# Reading a Minibinder Interface Through Its Mutations

The target is a cyanophycin synthase-like N-terminal domain-containing protein from Eggerthellaceae.

Target sequence: MFPQRKLSESAKAPEAFRWACRIVGIEVRPDRMIAYVEVSDERFCFATPALIADLLPRFPNILSHTCVNERGETFMSVAANTSIPHVLEHLVIDEQARLDESTSKVVFVGKTAWSNRPERKACVQVSYADEHIARQALAVAQRELNDALLARVR

Starting binder: QPPVAVSASDEGDDDEKVGDPAESQRILNRLAENFAAADSPANRREIRRLMIKYERRIARYLPNPDAAQQ

Here is the predicted structure of the unmutated complex.
Amino acid sequence: MFPQRKLSESAKAPEAFRWACRIVGIEVRPDRMIAYVEVSDERFCFATPALIADLLPRFPNILSHTCVNERGETFMSVAANTSIPHVLEHLVIDEQARLDESTSKVVFVGKTAWSNRPERKACVQVSYADEHIARQALAVAQRELNDALLARVR
Amino acid sequence: QPPVAVSASDEGDDDEKVGDPAESQRILNRLAENFAAADSPANRREIRRLMIKYERRIARYLPNPDAAQQ
């Protein structure tokens, strides 16, 4: 028999909204930290204007980040409909910048891609100045993003 | 104020965008500043890759240089 995947109701796992987006592993390299990210359901794969608005009080500078995209020169041009792992990348960078007490001009480079789109798995790579700060930034960004996503669906 | 995320996304087709060449040049200038400020070879390599992308966008768009250059 078939391990069922109740299509009629399986759009919702039994505890479907216990989490939305989470980091399931981290790899630290000399110049990059790689976060392996999973998204629990297709409804959490892409941002919305409301989600971004909920995140801005905590991450006020993300819209001005330089972001290579097809609609403009900054994250603002894609934020309202980009992938959630891509949002996470920008949140992590914003938080690292906030936590860096040196206030020096620091350039952070990030890159995000789905590594397995059907399974909603992604790789989020970010440069870092301090490994401890980067780990804190990953934890904070993941929690804030996950909470914001869950709040939108209750 | 200075933290800059230089991010690439694989959303969409970069080379088919027909944007304002002056905007692309402004982005190149920003990337060049970020390149000069970058503190690691890995960061510089990624920023240079992005600069090349915008250089190609400008070159592909214009069979004749930007009128502002005349």
């Amino acid at each position: 028999m078939f391990p069922q995947r109740k299509l009629s109701e399986s759009a919702k796992a039994p505890e479907a909204f216990r989490w939305a987006c989470r980091i399931v592993g981290i790899e630290v390299r000399p110049d990059r930290m790689i976060a392996y990210v999973e998204v629990s359901d297709e409804r959490f794969c892409f941002a919305t204007p409301a989600l971004i608005a909920d995140l801005l009080p905590r991450f006020p500078n993300i819209l001005s980040h330089t972001c290579v995209n097809e609609r403009g020169e900054t994250f603002m041009s894609v934020a309202a409909n980009t992938s959630i792992p891509h949002v996470l990348e920008h949140l992590v960078i914003d938080e690292q910048a906030r936590l860096d007490e040196s206030t020096s001009k620091v350039v952070f480079v990030g890159k995000t891609a789905w590594s397995n789109r059907p399974e909603r798995k992604a790789c989020v790579q970010v440069s870092y100045a301090d490994e401890h700060i980067a780990r804190q930034a990953l934890a904070v960004a993941q929690r804030e993003l996950n909470d914001a996503l869950l709040a939108r669906v209750r | 104020q200075p933290p800059v995320a230089v991010s690439a996304s694989d959303e969409g087709d970069d080379d088919e965008k027909v944007g304002d060449p002056a905007e692309s040049q402004r982005i190149l200038n920003r990337l060049a500043e970020n390149f000069a400020a970058a503190d690691s070879p890995a960061n510089r390599r990624e920023i240079r890759r992005l600069m090349i992308k915008y250089e190609r966008r400008i070159a592909r768009y214009l069979p004749n240089p930007d009128a502002a250059q005349q």

Every structure and every effect on binding here is a computational prediction, not a measurement.

## Step 1: Ala8Glu

If the binder carries Ala8Glu, does its predicted binding get stronger? No, it stays about the same.

Ala8, on the binder's strand, only grazes the target. Glutamate makes backbone hydrogen bonds with target Gly110 and Thr112, but these bring no net benefit. The starting design remains our template, the best design so far, on which the next mutation is made.

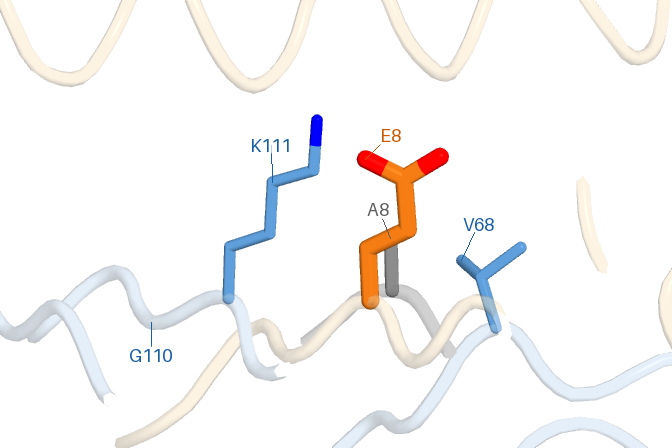
Ala8Glu near target Val68, Gly110 and Lys111, with the old side chain gray, the new one orange and target residues blue. Each close-up shows one of several predicted models, with close polar atoms joined by dashes; some don't hold up in repeat predictions, and the text doesn't count them.

## Step 2: Ala5Pro

What do you think: does Ala5Pro leave the target more firmly bound in the model? No, less firmly.

Binder Ala5 rests against target His65 and Ile93 and pairs its backbone with Thr66. With proline, the binder cannot be placed reliably. Proline lacks an amide hydrogen and restricts the backbone, so it probably disrupts strand pairing. We keep alanine.

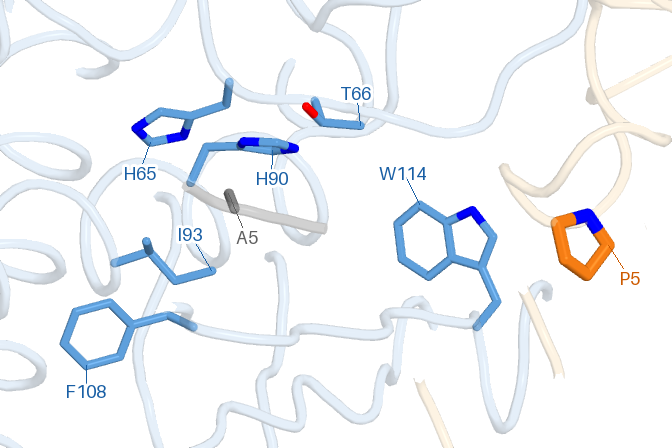
Ala5Pro laid onto the template's pose, near target His65, Thr66 and Ile93.

## Step 3: Asp13Leu

Is Asp13Leu expected to increase affinity? Yes, an increase is expected.

Asp13, in a binder loop, sits close to target Glu70, negative beside negative. Leucine instead lies against target Val68, Asn69 and Glu70. Relief of repulsion and added packing plausibly outweigh losses elsewhere, including binder Ser7's backbone bond to target Val68. Asp13Leu enters the template.

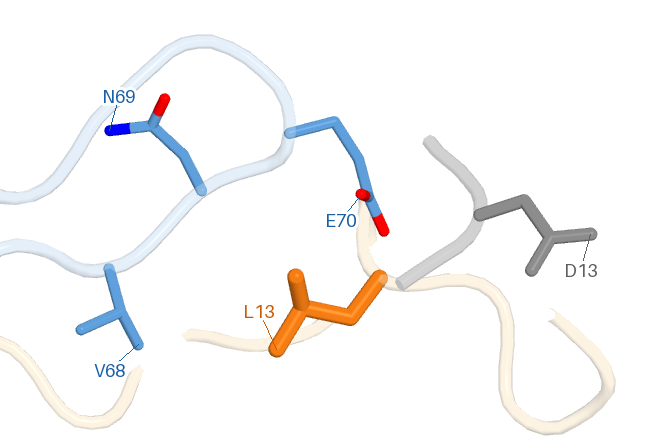
Asp13Leu beside target Val68, Asn69 and Glu70.

## Step 4: Ile47Arg

How would you classify Ile47Arg: predicted to enhance affinity, reduce it or be neutral? It is predicted to reduce it greatly.

Ile47, on the binder's second helix, meets target Val109, while the arginine variant has no dependable placement. A long, charged side chain probably fits badly against this nonpolar spot. Isoleucine stays.

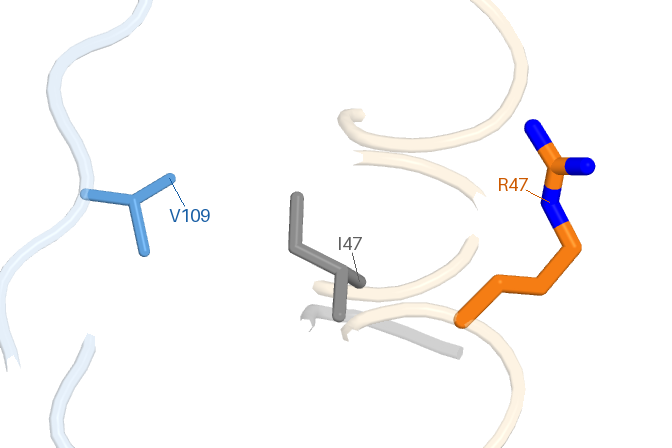
Ile47Arg laid onto the template's pose, beside target Val109.

## Step 5: Ala42Lys

Would Ala42Lys strengthen modelled binding? No, it stays much the same.

Ala42, on the second helix, touches target Asp31. Lysine adds a salt bridge to that residue and reaches target Arg32, but some packing elsewhere disappears. The changes may cancel, or competition from water may make the bridge worth little. The template is unchanged.

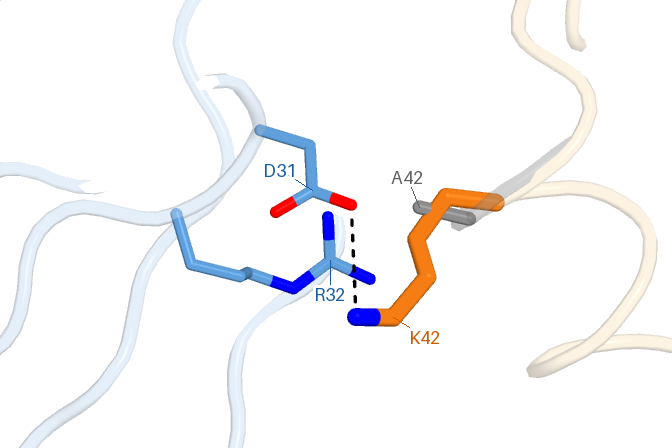
Ala42Lys with target Asp31 and Arg32.

## Step 6: Arg57Ala

Would you expect Arg57Ala to hold the target more firmly than the template does? No, the predicted hold is looser.

Arg57, on the second helix, forms a salt bridge with target Glu70. Alanine makes no lasting contact, and binder Leu13, Asp14 and Lys17 also lose their contacts with that glutamate. Arginine seems to organize this cluster, and we retain it.

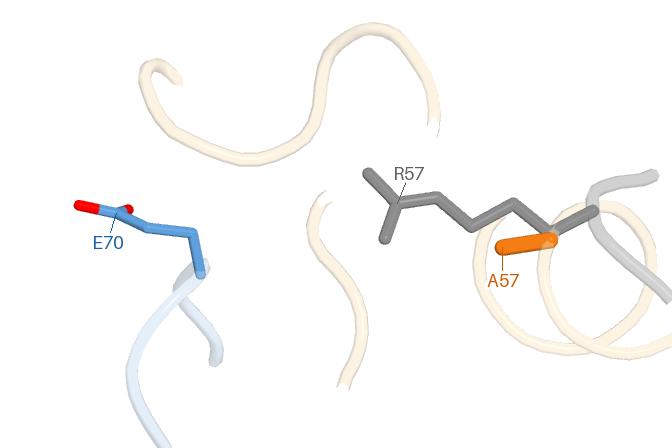
Arg57Ala with target Glu70.

## Step 7: Asn43Ile

Should Asn43Ile raise the computed affinity? No, little change is expected.

Asn43, on the second helix, hydrogen-bonds to the backbone of target Val107 and touches Val109. Isoleucine gives up the bond but nestles against target Val107, Val109 and Ser127. This looks like an even trade, and asparagine stays.

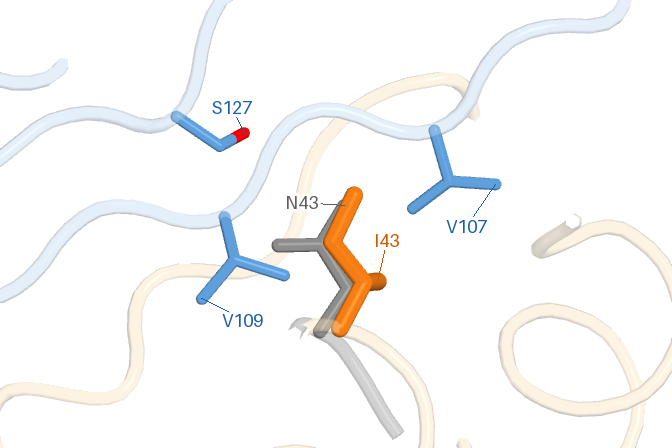
Asn43Ile among target Val107, Val109 and Ser127.

## Step 8: Asn43Glu

Is Asn43Glu enhancing, reducing or neutral for predicted affinity? Reducing, by a wide margin.

The binder no longer settles into a trustworthy pose. Isoleucine was tolerated here, so losing asparagine's hydrogen bond is unlikely to be the whole explanation. More probably, burying a negative charge beside the target's valines and backbone is costly. We discard it.

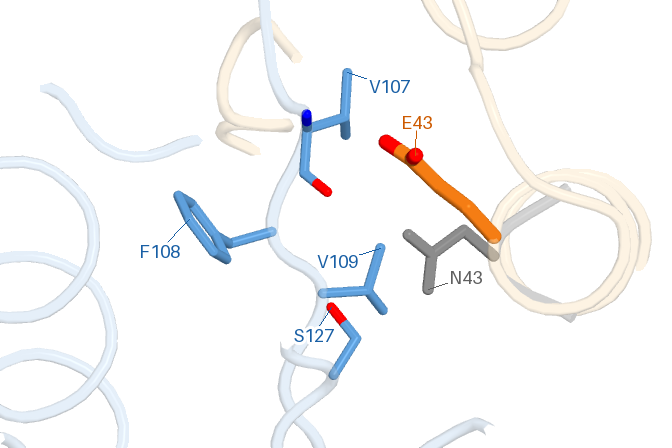
Asn43Glu laid onto the template's pose, near target Val107, Phe108, Val109 and Ser127.

## Step 9: Ala8Glu

If the present template carries Ala8Glu, does predicted binding get stronger? Yes, it does.

Glutamate keeps alanine's backbone bond to target Gly110 and adds a salt bridge with Lys111. Next door, binder Ser7 gains hydrogen bonds to target Val68 and His90. This mutation was neutral in step 1, and only Asp13Leu separates the two backgrounds. Perhaps removing that negative charge lets the strand settle where glutamate can help. Ala8Glu joins the template.

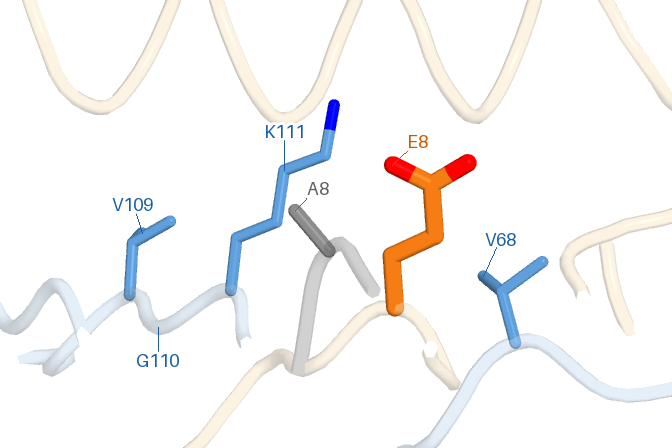
Ala8Glu with target Val68, Val109, Gly110 and Lys111.

## Step 10: Ala5Gly, Glu23His and Ile27Met

What is your view: do Ala5Gly, Glu23His and Ile27Met together give a firmer modelled grip? Yes, they do.

On the strand, glycine loses alanine's packing with target His65 and Ile93 but preserves the backbone bond to Thr66. On the first helix, His23 meets target Gly72 and Glu73, where glutamate had no stable contact. Met27 keeps isoleucine's contact with target Glu73 and also reaches Val68.

Better helix packing may explain the gain, but we cannot credit any one mutation. All three are carried forward.

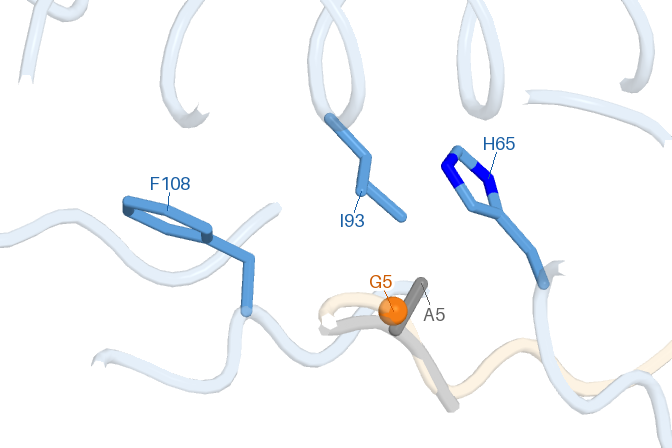
Ala5Gly near target His65, Ile93 and Phe108.

## Step 11: Lys17Asn

Is Lys17Asn expected to increase affinity? No, it is expected to stay level.

In this template, the loop residue Lys17 only brushes target Glu70. Asparagine makes a hydrogen bond there, but may simply be replacing a bond to water. We keep lysine.

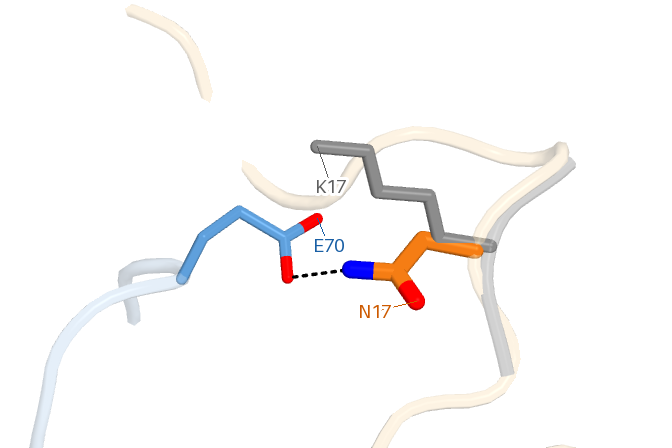
Lys17Asn beside target Glu70.

## Step 12: Pro3Tyr

Do you suppose Pro3Tyr tightens the predicted hold? No, it is about as firm as before.

Pro3, near the binder's N-terminus, skims target Ser64, Thr66 and Val107. Tyrosine skims only Val107, so its large ring apparently finds no pocket to fill. Proline stays.

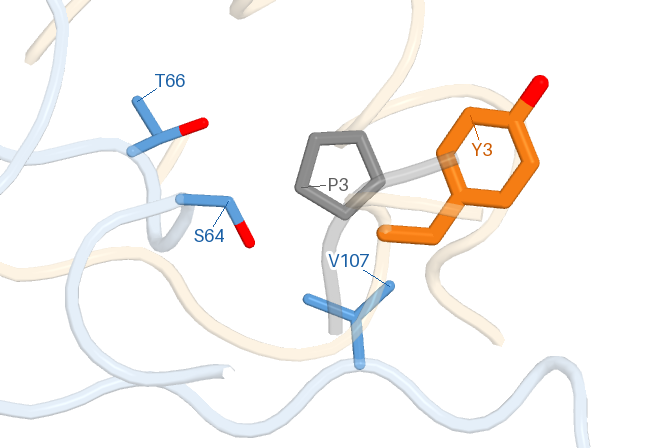
Pro3Tyr near target Ser64, Thr66 and Val107.

## Step 13: Ser9Ala

Where does Ser9Ala belong: enhancing, reducing or neutral? Its predicted effect on affinity is neutral.

Ser9, just past the binder's strand, pairs its backbone with target Val68 and touches Asn69. Alanine contacts target His86 instead. The serine hydroxyl seems dispensable, but the template stays as it is.

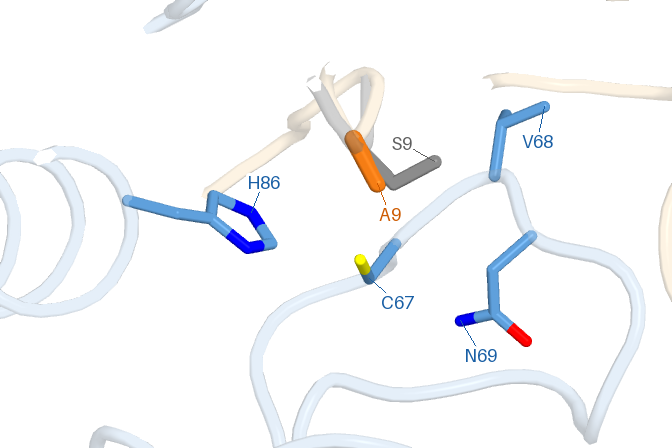
Ser9Ala with target Cys67, Val68, Asn69 and His86.

## Step 14: Ile47Phe

With Ile47Phe, would computed binding get stronger? No, it would weaken.

Phenylalanine keeps isoleucine's contact with target Val109 and adds Val107. Meanwhile, binder Leu31 and Asn34 lose contact with target Thr66, although binder Arg30 gains a hydrogen bond to it. The bulky ring may shift how the helices sit. Alongside the arginine result, this suggests that both size and nonpolar character matter. We retain isoleucine.

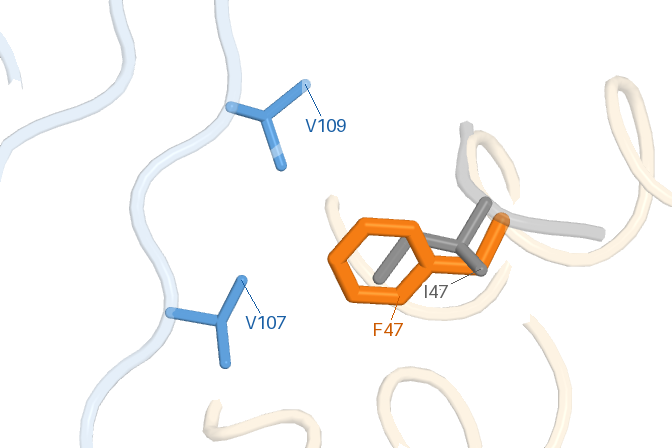
Ile47Phe against target Val107 and Val109.

## Step 15: Val4Leu

Do we expect higher affinity from Val4Leu? No, the prediction hardly moves.

Just before the binder's strand, leucine loses valine's contact with target Ala97 but keeps the backbone bond to Phe108. The backbone probably matters more here than the choice between these side chains. Valine remains.

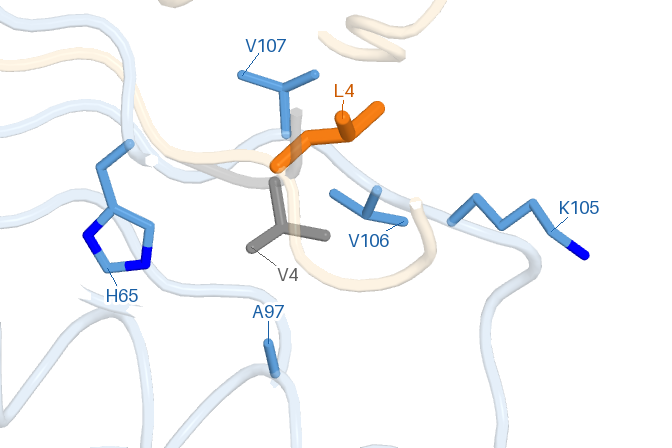
Val4Leu near target His65, Ala97 and Val107.

## Step 16: Asp10Asn

Would you say Asp10Asn secures the target more firmly in the model? No, about as firmly.

In the binder's loop, Asp10 hydrogen-bonds to target Ser83. Asparagine instead touches target Ala113 and bonds to the backbone of Trp114. The two arrangements appear comparable, and aspartate stays.

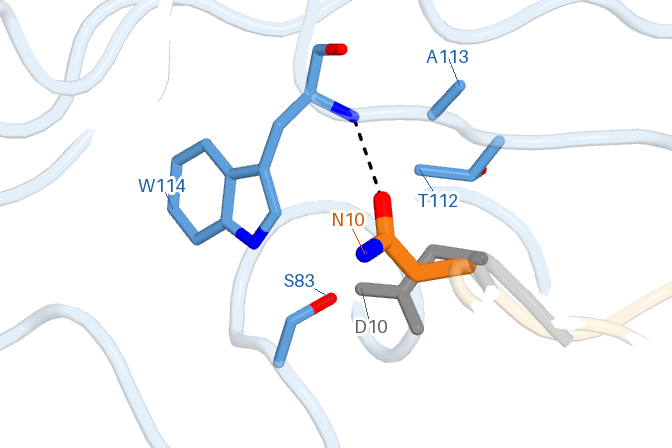
Asp10Asn with target Ser83, Ala113 and Trp114.

## Step 17: Leu13Asp

Would you call Leu13Asp enhancing, reducing or neutral? It is predicted to reduce affinity.

Leucine's packing against target Val68, Asn69 and Glu70 disappears, and aspartate finds no consistent partner. Binder Asp14 also loses its backbone hydrogen bond to target Glu70. This reversal of step 3 supports a preference for a nonpolar residue over an acid here. We keep leucine.

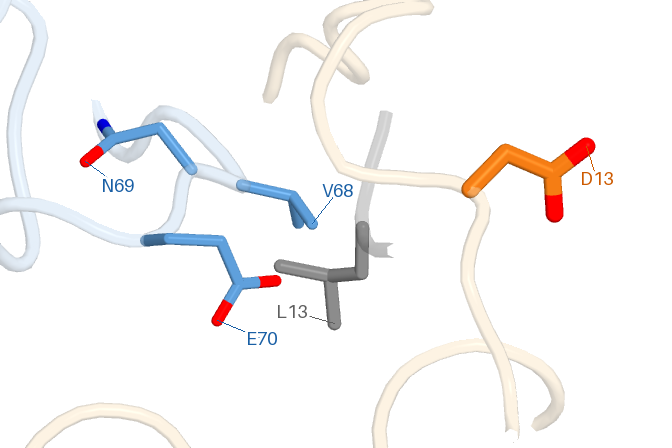
Leu13Asp beside target Val68, Asn69 and Glu70.

## Step 18: Arg57Pro

If the binder carries Arg57Pro, does predicted binding strengthen? No, it weakens sharply.

As with alanine, the salt bridge to target Glu70 goes, along with binder Asp14's bond to that residue. Binder Leu13 also loses contact with target Asn69. Proline may additionally distort the second helix, which would explain the larger penalty. Arginine stays.

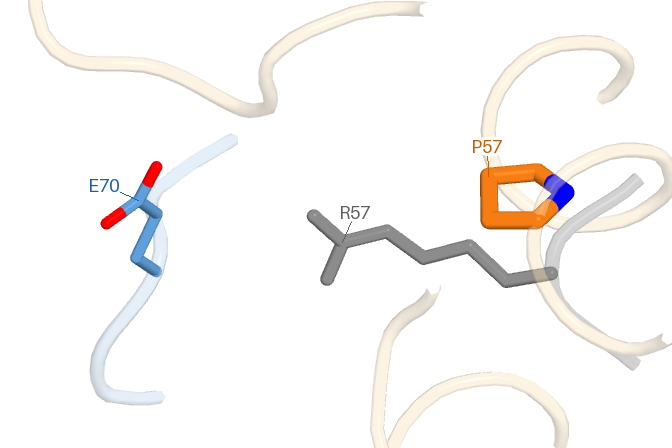
Arg57Pro with target Glu70.

## What does this target want from a binder?

The best design comes from step 10. It carries Ala5Gly, Ala8Glu, Asp13Leu, Glu23His and Ile27Met, has a confidently modelled interface, and is predicted to bind far better than the start.

Final binder: QPPVGVSESDEGLDDEKVGDPAHSQRMLNRLAENFAAADSPANRREIRRLMIKYERRIARYLPNPDAAQQ

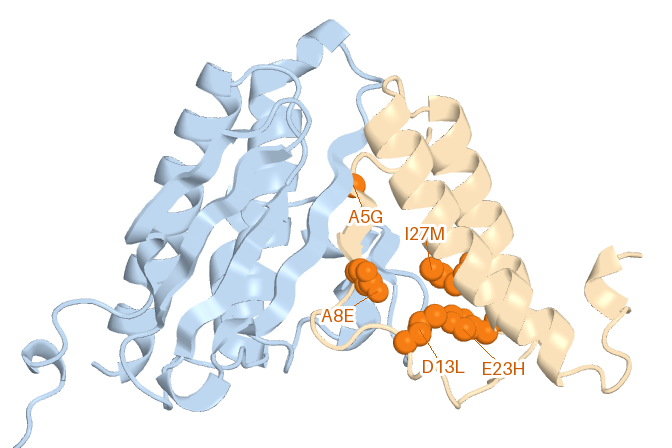
The final complex, with the target pale blue, the binder pale orange and side chains that differ from the start as orange spheres.

The predictions favor a binder whose residues 4 to 9 pair through their backbone with target Thr66 and Val68 on one side and Phe108 and Gly110 on the other. Along this stretch, they accept a small residue at position 5 and, with Leu13 present, favor glutamate at position 8 opposite target Lys111.

Around target Glu70, they favor nonpolar leucine at binder position 13 and positively charged arginine at 57. Against target Val109, they favor a moderately sized hydrophobic residue at 47 and an uncharged one at 43. Binder His23 and Met27, both against target Glu73, are supported only as a group with Gly5.

They disfavor proline at binder positions 5 and 57, alanine at 57, acids at 13 and 43, and arginine or phenylalanine at 47. The substitutions tried at 3, 4, 9, 10, 17 and 42 change little, so a new contact alone does not guarantee stronger predicted binding.